The target is a bacterial ROK family protein: MPNLGFDIGGTNLRVLRLNDDGSSSALQQQQHPNEPEAIISIVVKLARTLIQETTESITTIGVGCAGHVLPTGVIKSSPNLPNFIDFPLKQILEEEIQTQVLVENDANCSAWAEYQIGAG

We start from this antibody Fv, with VH and VL each numbered sequentially: VH: QVQLQQSGPRLVRPSQTLSLTCAISGDSISNSRSLWSWIRQSPSRGLEWLGRTEYNGSWNNYYAVSVKSRITVNPDTSRNQFTLQLNSVTPEDTALYYCARLVYLDDFSVAFDYWGQGTLVTVSS VL: QSALTQPASVSGSPGQSITISCTGTSSRPFPLIELSWYQQHPDKAPKVLLYDVSKRPSGVSSRFSGSKSGNTASLTISGLQAEDQADYHCSSYRFKGPSVFGGGTKLTVL

The predicted pose of the binder on its target:
Amino acid sequence: MPNLGFDIGGTNLRVLRLNDDGSSSALQQQQHPNEPEAIISIVVKLARTLIQETTESITTIGVGCAGHVLPTGVIKSSPNLPNFIDFPLKQILEEEIQTQVLVENDANCSAWAEYQIGAG
Amino acid sequence: QVQLQQSGPRLVRPSQTLSLTCAISGDSISNSRSLWSWIRQSPSRGLEWLGRTEYNGSWNNYYAVSVKSRITVNPDTSRNQFTLQLNSVTPEDTALYYCARLVYLDDFSVAFDYWGQGTLVTVSS
Amino acid sequence: QSALTQPASVSGSPGQSITISCTGTSSRPFPLIELSWYQQHPDKAPKVLLYDVSKRPSGVSSRFSGSKSGNTASLTISGLQAEDQADYHCSSYRFKGPSVFGGGTKLTVL
Repeated sequence: MPNLGFDIGGTNLRVLRLNDDGSSSALQQQQHPNEPEAIISIVVKLARTLIQETTESITTIGVGCAGHVLPTGVIKSSPNLPNFIDFPLKQILEEEIQTQVLVENDANCSAWAEYQIGAG
Repeated sequence: QVQLQQSGPRLVRPSQTLSLTCAISGDSISNSRSLWSWIRQSPSRGLEWLGRTEYNGSWNNYYAVSVKSRITVNPDTSRNQFTLQLNSVTPEDTALYYCARLVYLDDFSVAFDYWGQGTLVTVSS
Repeated sequence: QSALTQPASVSGSPGQSITISCTGTSSRPFPLIELSWYQQHPDKAPKVLLYDVSKRPSGVSSRFSGSKSGNTASLTISGLQAEDQADYHCSSYRFKGPSVFGGGTKLTVL
């Protein structure tokens, strides 16, 4: 189970704190310009900041992205993010954040995010 | 108001250890937003980052590949200072040595905002 | 770790605009996420001009501006003045890893 989650939508990016009991809390949401380098920059900067700020170790980061996500963490294609074609999202993020990254389809990420939505 | 004051010898013999100290005022060495660095400068190589020590619940050190086998950067929390030790020096290590603070200037971004006065170290027999 | 490449020298006349480039040569994607620029006058320590590519710390003139395109960052100095004659360095920070400086650029004001 990831400790920190990012949900990359077509125009917005959400950041979630993920707890061991499956609960989560929304930390923030912001817009992105739907451009791969800009999206990567936002995710990397937020992840590094949150790793520095928490007293608890962030050991795994979850990233949700709509579309066809390969088991390797490559985005084959994404209808909401058309420039993410054969895009090695997992590899790029792990190199820049130096933390394990799990890339999932939005439907899978919605499962761990919906503990939050169900509560409020 | 942050000041970094360097001290240490200016002449070192080949094969010996270069040791420099950087004393910090106006900030704490244990401040997790501050990353305490050593940088050197020579005409042939320009500015060369050597390494840093930083605190985030524990002390972590990062070193340049070119010196990784010979370098140690140590924090000293009781004196609010940090040291550089560079072993087995050669004339190629002759340079102007700086300590510097790499700090978060906002929630995301870092820069070297305060530098020591510089210490010109000559490695010669 | 990645190298950052800068031109060895640039020159300009008072009142002109000049640009200094800093290009990453790393195998790692997006090596310029955390890039900063420094001005260094003779016999002085470097002074930060820009961080995060284009942000100015308090007290730095708006004549200094920064941009990035692909793997190349640029420092632009507008309205060039005699006191701008100095060395200029770019630097990239790697999270939980080494930092790096570019080779430096000597700016001569003619």

Every structure and outcome here is a computer prediction, untested by experiment.

Our first candidate mutates VH asparagine 56 to glutamine, in CDR-H2, where the asparagine just brushes the target's Gln52. The prediction is essentially unchanged, so we keep the starting design. Glutamine makes the same glancing contact, which suggests that a longer amide finds nothing more to hold.

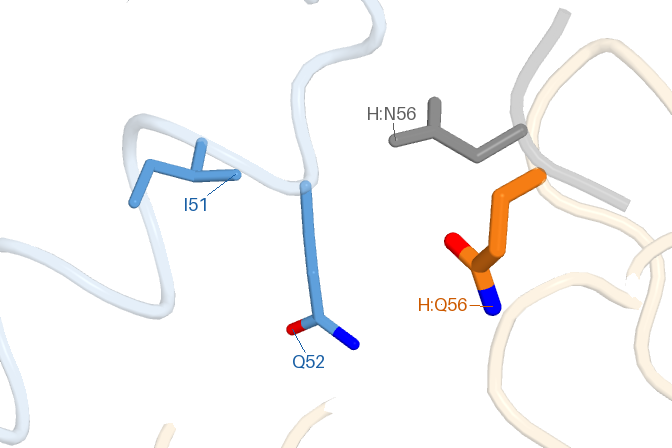
VH asparagine 56 (gray) to glutamine (orange), with the target's Ile51 and Gln52 in blue. Dashes in these pictures mark polar contacts in a single prediction; a bond that most other predictions lack is treated as absent in the text.

Next we mutate VL glutamate 34 to arginine. This CDR-L1 glutamate forms a salt bridge with the target's Arg48. The result is a predicted loss, and the starting design stays. The candidate cannot be placed reliably, but a positive charge would plausibly be repelled by the target's Lys45 and Arg48.

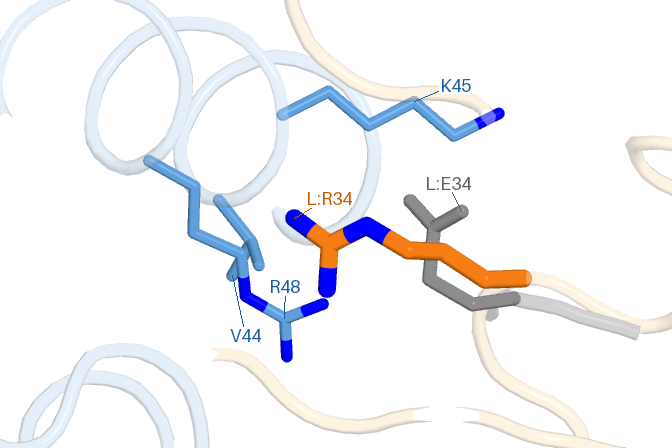
VL glutamate 34 to arginine, laid onto the earlier pose beside target Val44, Lys45 and Arg48.

In CDR-H3, we take VH phenylalanine 108 to histidine, replacing a ring that rests against the target's Lys45. This brings a predicted gain and becomes the best design so far. Histidine keeps that contact, reaches the target's Leu46 and hydrogen bonds to its Thr49. A compact ring that can both pack and hydrogen bond seems to suit this partly polar stretch of helix.

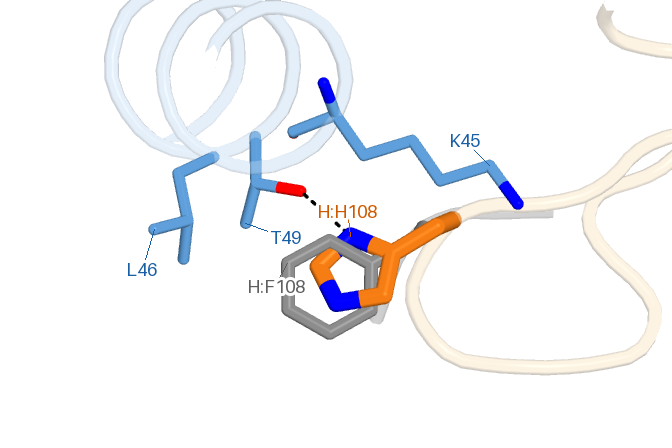
VH phenylalanine 108 to histidine, with target Lys45, Leu46 and Thr49.

With that histidine in place, we mutate VL glutamate 34 to tyrosine. In this design the glutamate only grazes the target's Lys45 and Arg48. We get a predicted gain and carry the tyrosine forward too. Its ring lies against both residues, probably using the long hydrocarbon stems beneath their charges. Elsewhere, VH Tyr104 gains packing along the same helix, though VH Asp107 loses a backbone hydrogen bond and VL Arg94 a salt bridge.

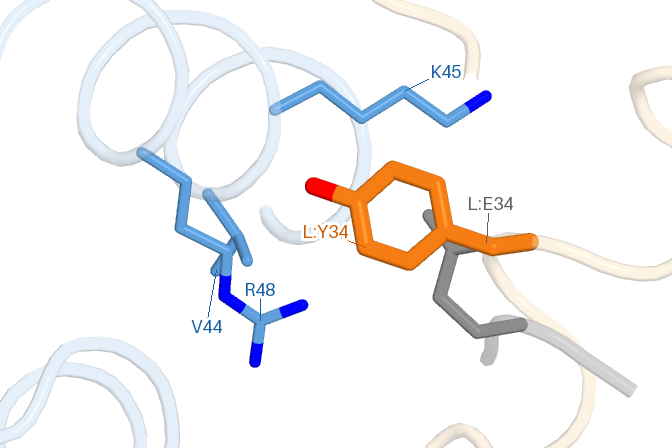
VL glutamate 34 to tyrosine, with target Val44, Lys45 and Arg48.

Now consider VH histidine 108 to isoleucine. In the best design so far, the histidine hydrogen bonds to the target's Gln28 and Thr49 and sits against its Lys45, Leu46 and Thr49. The predicted loss is large, so histidine stays. No dependable structure emerges, but isoleucine, like phenylalanine, has no polar group, which points to hydrogen bonding as part of histidine's advantage.

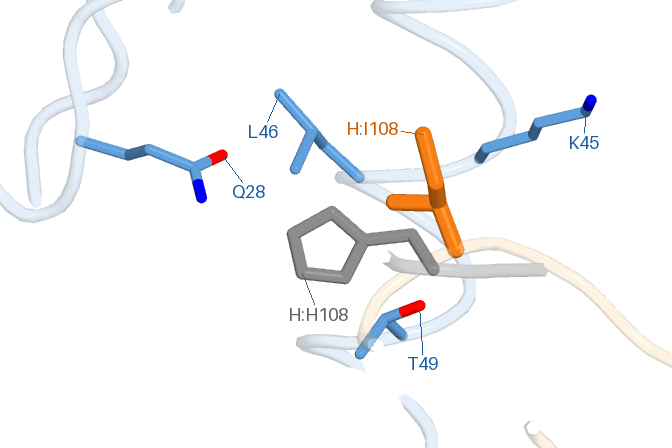
VH histidine 108 to isoleucine, with target Gln28, Lys45, Leu46 and Thr49.

What about VL tyrosine 34 to valine, replacing the ring that lies along the target's Lys45 and Arg48? This gives a large predicted loss, and we keep tyrosine. The new contacts are uncertain. Valine is hydrophobic, but it may be too short to cover those two side chains.

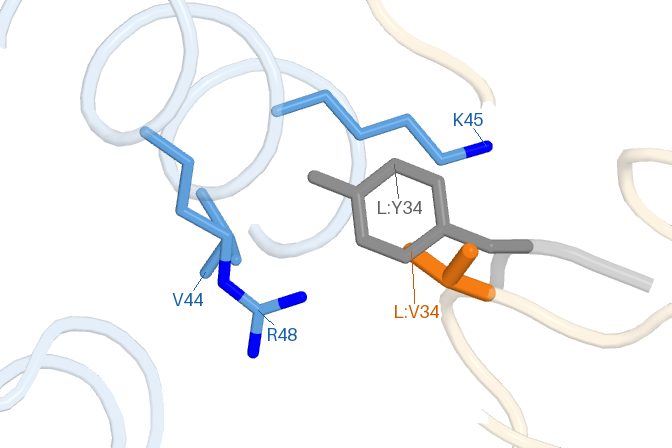
VL tyrosine 34 to valine, with target Val44, Lys45 and Arg48.

Moving to CDR-H1, we mutate VH arginine 33 to glycine. The arginine leans on the target's Glu53 and forms a salt bridge with it. A large predicted loss follows, and we set the candidate aside. Its position on the target is unclear, though glycine has no side chain to offer Glu53 and may also loosen the loop.

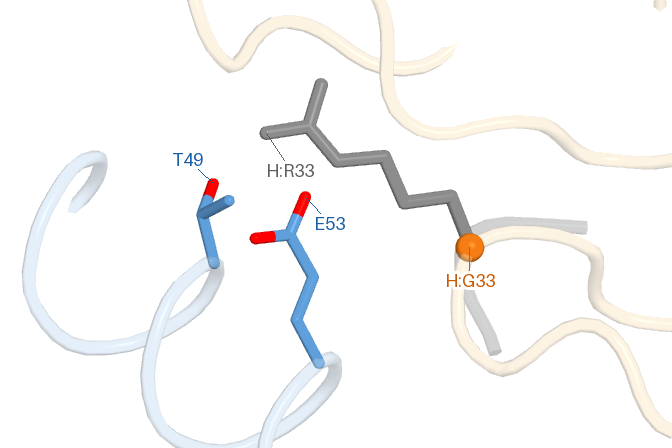
VH arginine 33 to glycine, with target Thr49 and Glu53.

In CDR-L3 we try VL phenylalanine 95 to tryptophan. The phenylalanine nestles among the target's Arg48, Ile51 and Ile97, with a backbone hydrogen bond to its Gln98. The mutation is dropped after a large predicted loss. There is no trustworthy complex to inspect, but the double ring may be too big for that space.

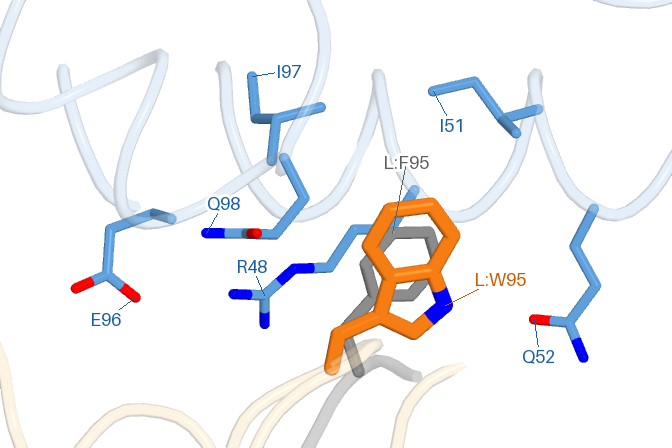
VL phenylalanine 95 to tryptophan, with target residues including Arg48, Ile51, Ile97 and Gln98.

The next candidate takes VL arginine 28 to methionine, in CDR-L1, where the arginine only skims the target's Glu95 and Glu96. We see a large predicted loss and retain arginine. The candidate has no reliable placement, and such faint original contacts hardly explain the result. Longer-range attraction to the two glutamates may matter.

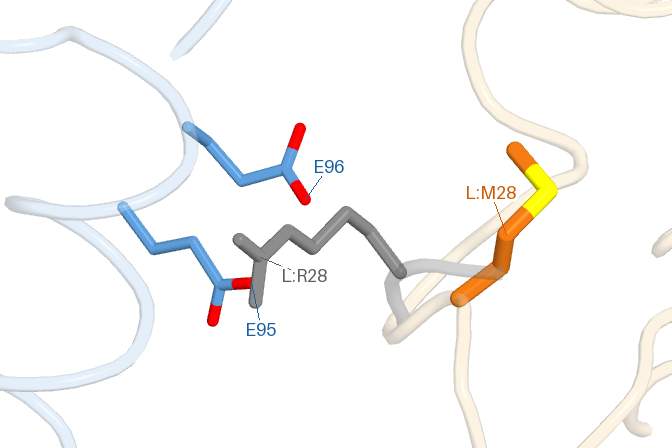
VL arginine 28 to methionine, with target Glu95 and Glu96.

Back in CDR-H2, we mutate VH glycine 57 to aspartate, at a position in marginal contact with the target's Thr55. Here the predicted loss is large, and glycine remains. The complex is poorly defined, and contacts offer no explanation. Perhaps the loop needs a backbone shape that glycine adopts more easily.

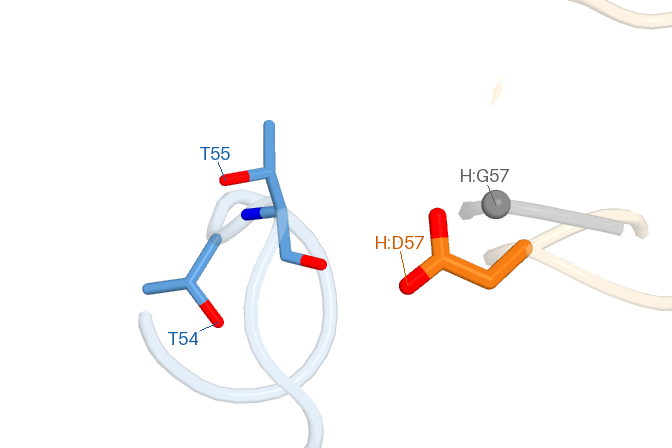
VH glycine 57 to aspartate, with target Thr54 and Thr55.

Now take VL phenylalanine 30 to tryptophan. This CDR-L1 ring touches the target's Glu37, Ile40, Phe87 and Ile92. The outcome is a large predicted loss, so we keep phenylalanine. We cannot say where tryptophan settles, but this mostly hydrophobic patch may have no room for a wider ring.

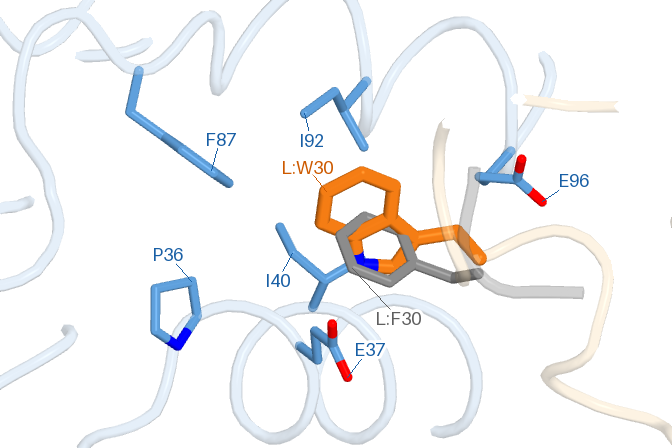
VL phenylalanine 30 to tryptophan, with target residues including Glu37, Ile40, Phe87 and Ile92.

We return to CDR-H1 with VH arginine 33 to tyrosine, replacing the salt-bridge partner of the target's Glu53. This candidate shows a large predicted loss and is discarded. Tyrosine still rests against Glu53 and hydrogen bonds to it, while VL Phe95 loses its backbone hydrogen bond to the target's Gln98. Together with glycine, this suggests that arginine's charge or reach supplies something a neutral contact does not.

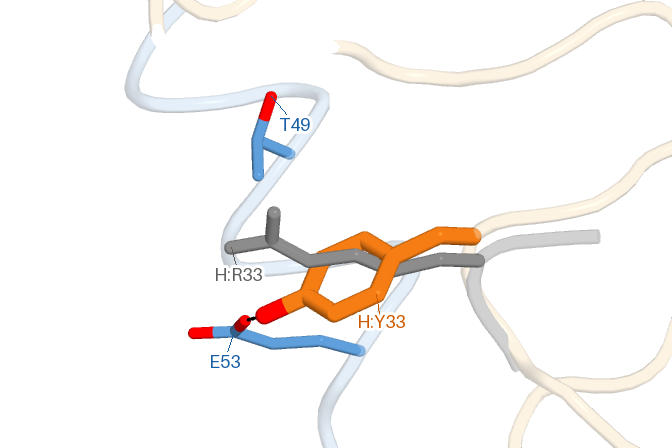
VH arginine 33 to tyrosine, with target Thr49 and Glu53.

Mutating VL phenylalanine 95 to tyrosine adds a hydroxyl to the ring held among the target's Arg48, Ile51 and Ile97. It produces a large predicted loss, leaving the best design so far unchanged. The new contacts cannot be assigned. Tyrosine and tryptophan both add size and a polar group, so the site probably prefers a snug, nonpolar ring.

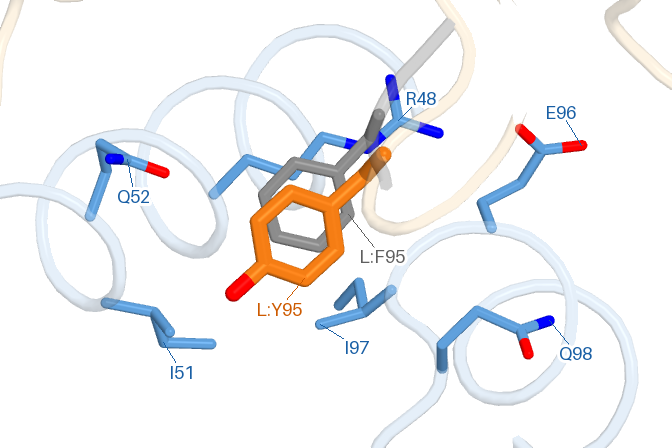
VL phenylalanine 95 to tyrosine, with target residues including Arg48, Ile51 and Ile97.

Next comes VH leucine 35 to tyrosine, in CDR-H1, where the leucine scarcely reaches the target's Gln52. With a large predicted loss, the mutation is left behind. No convincing arrangement appears, and that slight contact does not account for the result. A bulkier ring might disturb the antibody's own loop packing.

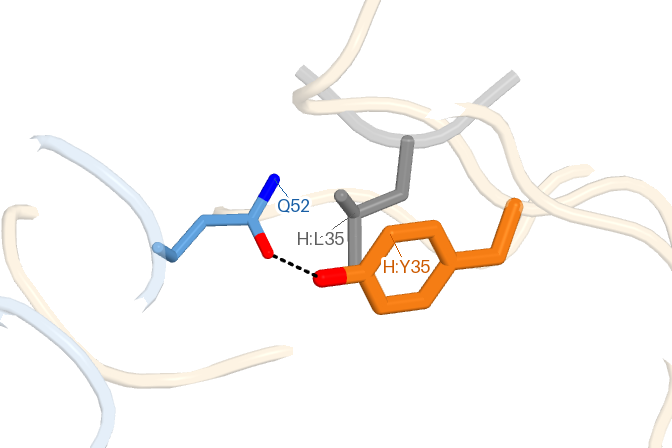
VH leucine 35 to tyrosine, with target Gln52.

In CDR-H3, VH tyrosine 104 to phenylalanine removes the hydroxyl from a ring lying against the target's Arg48, Thr49 and Gln52. The predicted gain is large, making this the best design so far. Phenylalanine keeps only the Arg48 contact, but VH Asn56 now hydrogen bonds to the target's Gln52, and VH Asp107 makes backbone hydrogen bonds with its Arg48 and Thr49. In exchange, VH Ser32 loses a backbone hydrogen bond to target Gln52, VH Arg33 its salt bridge, and VL Tyr34 its packing against target Arg48. Removing the hydroxyl may let the surrounding loops settle more favorably.

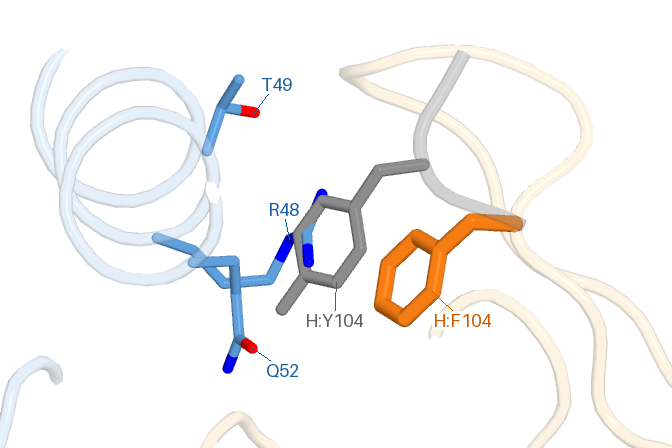
VH tyrosine 104 to phenylalanine, with target Arg48, Thr49 and Gln52.

From there we mutate VL lysine 96 to leucine, in CDR-L3, where the lysine lies against the target's Gln98. That gives a large predicted loss, so lysine stays. The resulting geometry is uncertain, but a branched, nonpolar side chain may be a poor partner for this polar loop.

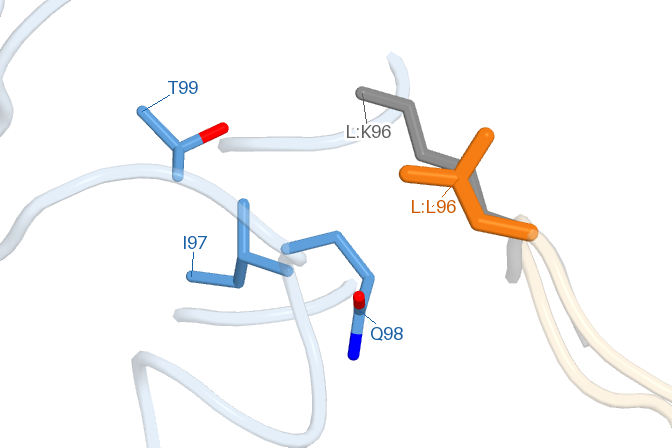
VL lysine 96 to leucine, laid onto the earlier pose beside target Ile97, Gln98 and Thr99.

The best design overall combines VH phenylalanine 108 to histidine, VL glutamate 34 to tyrosine and VH tyrosine 104 to phenylalanine. It shows a large predicted gain over the start, with a confidently modelled interface.

Here is its sequence: VH: QVQLQQSGPRLVRPSQTLSLTCAISGDSISNSRSLWSWIRQSPSRGLEWLGRTEYNGSWNNYYAVSVKSRITVNPDTSRNQFTLQLNSVTPEDTALYYCARLVFLDDHSVAFDYWGQGTLVTVSS VL: QSALTQPASVSGSPGQSITISCTGTSSRPFPLIYLSWYQQHPDKAPKVLLYDVSKRPSGVSSRFSGSKSGNTASLTISGLQAEDQADYHCSSYRFKGPSVFGGGTKLTVL

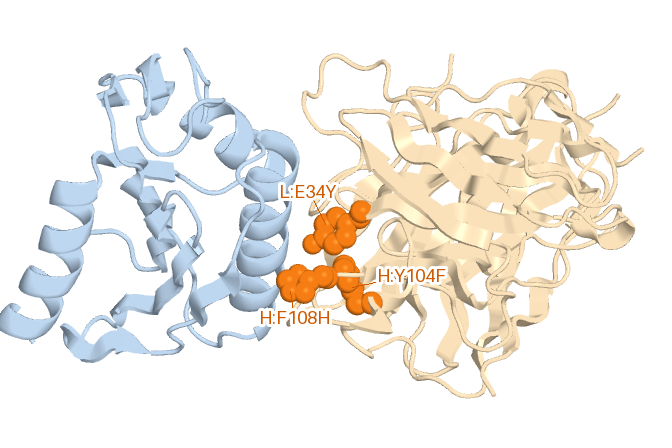
The whole final complex, with the target pale blue, the binder pale orange and the side chains that differ from the start as orange spheres.

So what does this target want? The predictions favor well-fitted rings against its helices. Phenylalanine suits VL 30, against target Ile40, Phe87 and Ile92, and VL 95, against target Arg48, Ile51 and Ile97. Along the target's Lys45 to Thr49, they favor tyrosine at VL 34, phenylalanine at VH 104 and the small, polar histidine at VH 108, supported by hydrogen bonds from VH Asn56 and Asp107.

Around those rings, the predictions favor complementary charges: VL Arg28 and Arg94 by target Glu96, VL Asp52 by target Lys45, and VL Lys68 by target Glu37. They also favor keeping VH Arg33, Leu35 and Gly57 and VL Lys96, so modest contact does not mean a position is free to change. What they disfavor is a larger or more polar ring at VL 30 or 95, a positive or short side chain at VL 34, and a purely hydrophobic one at VH 108.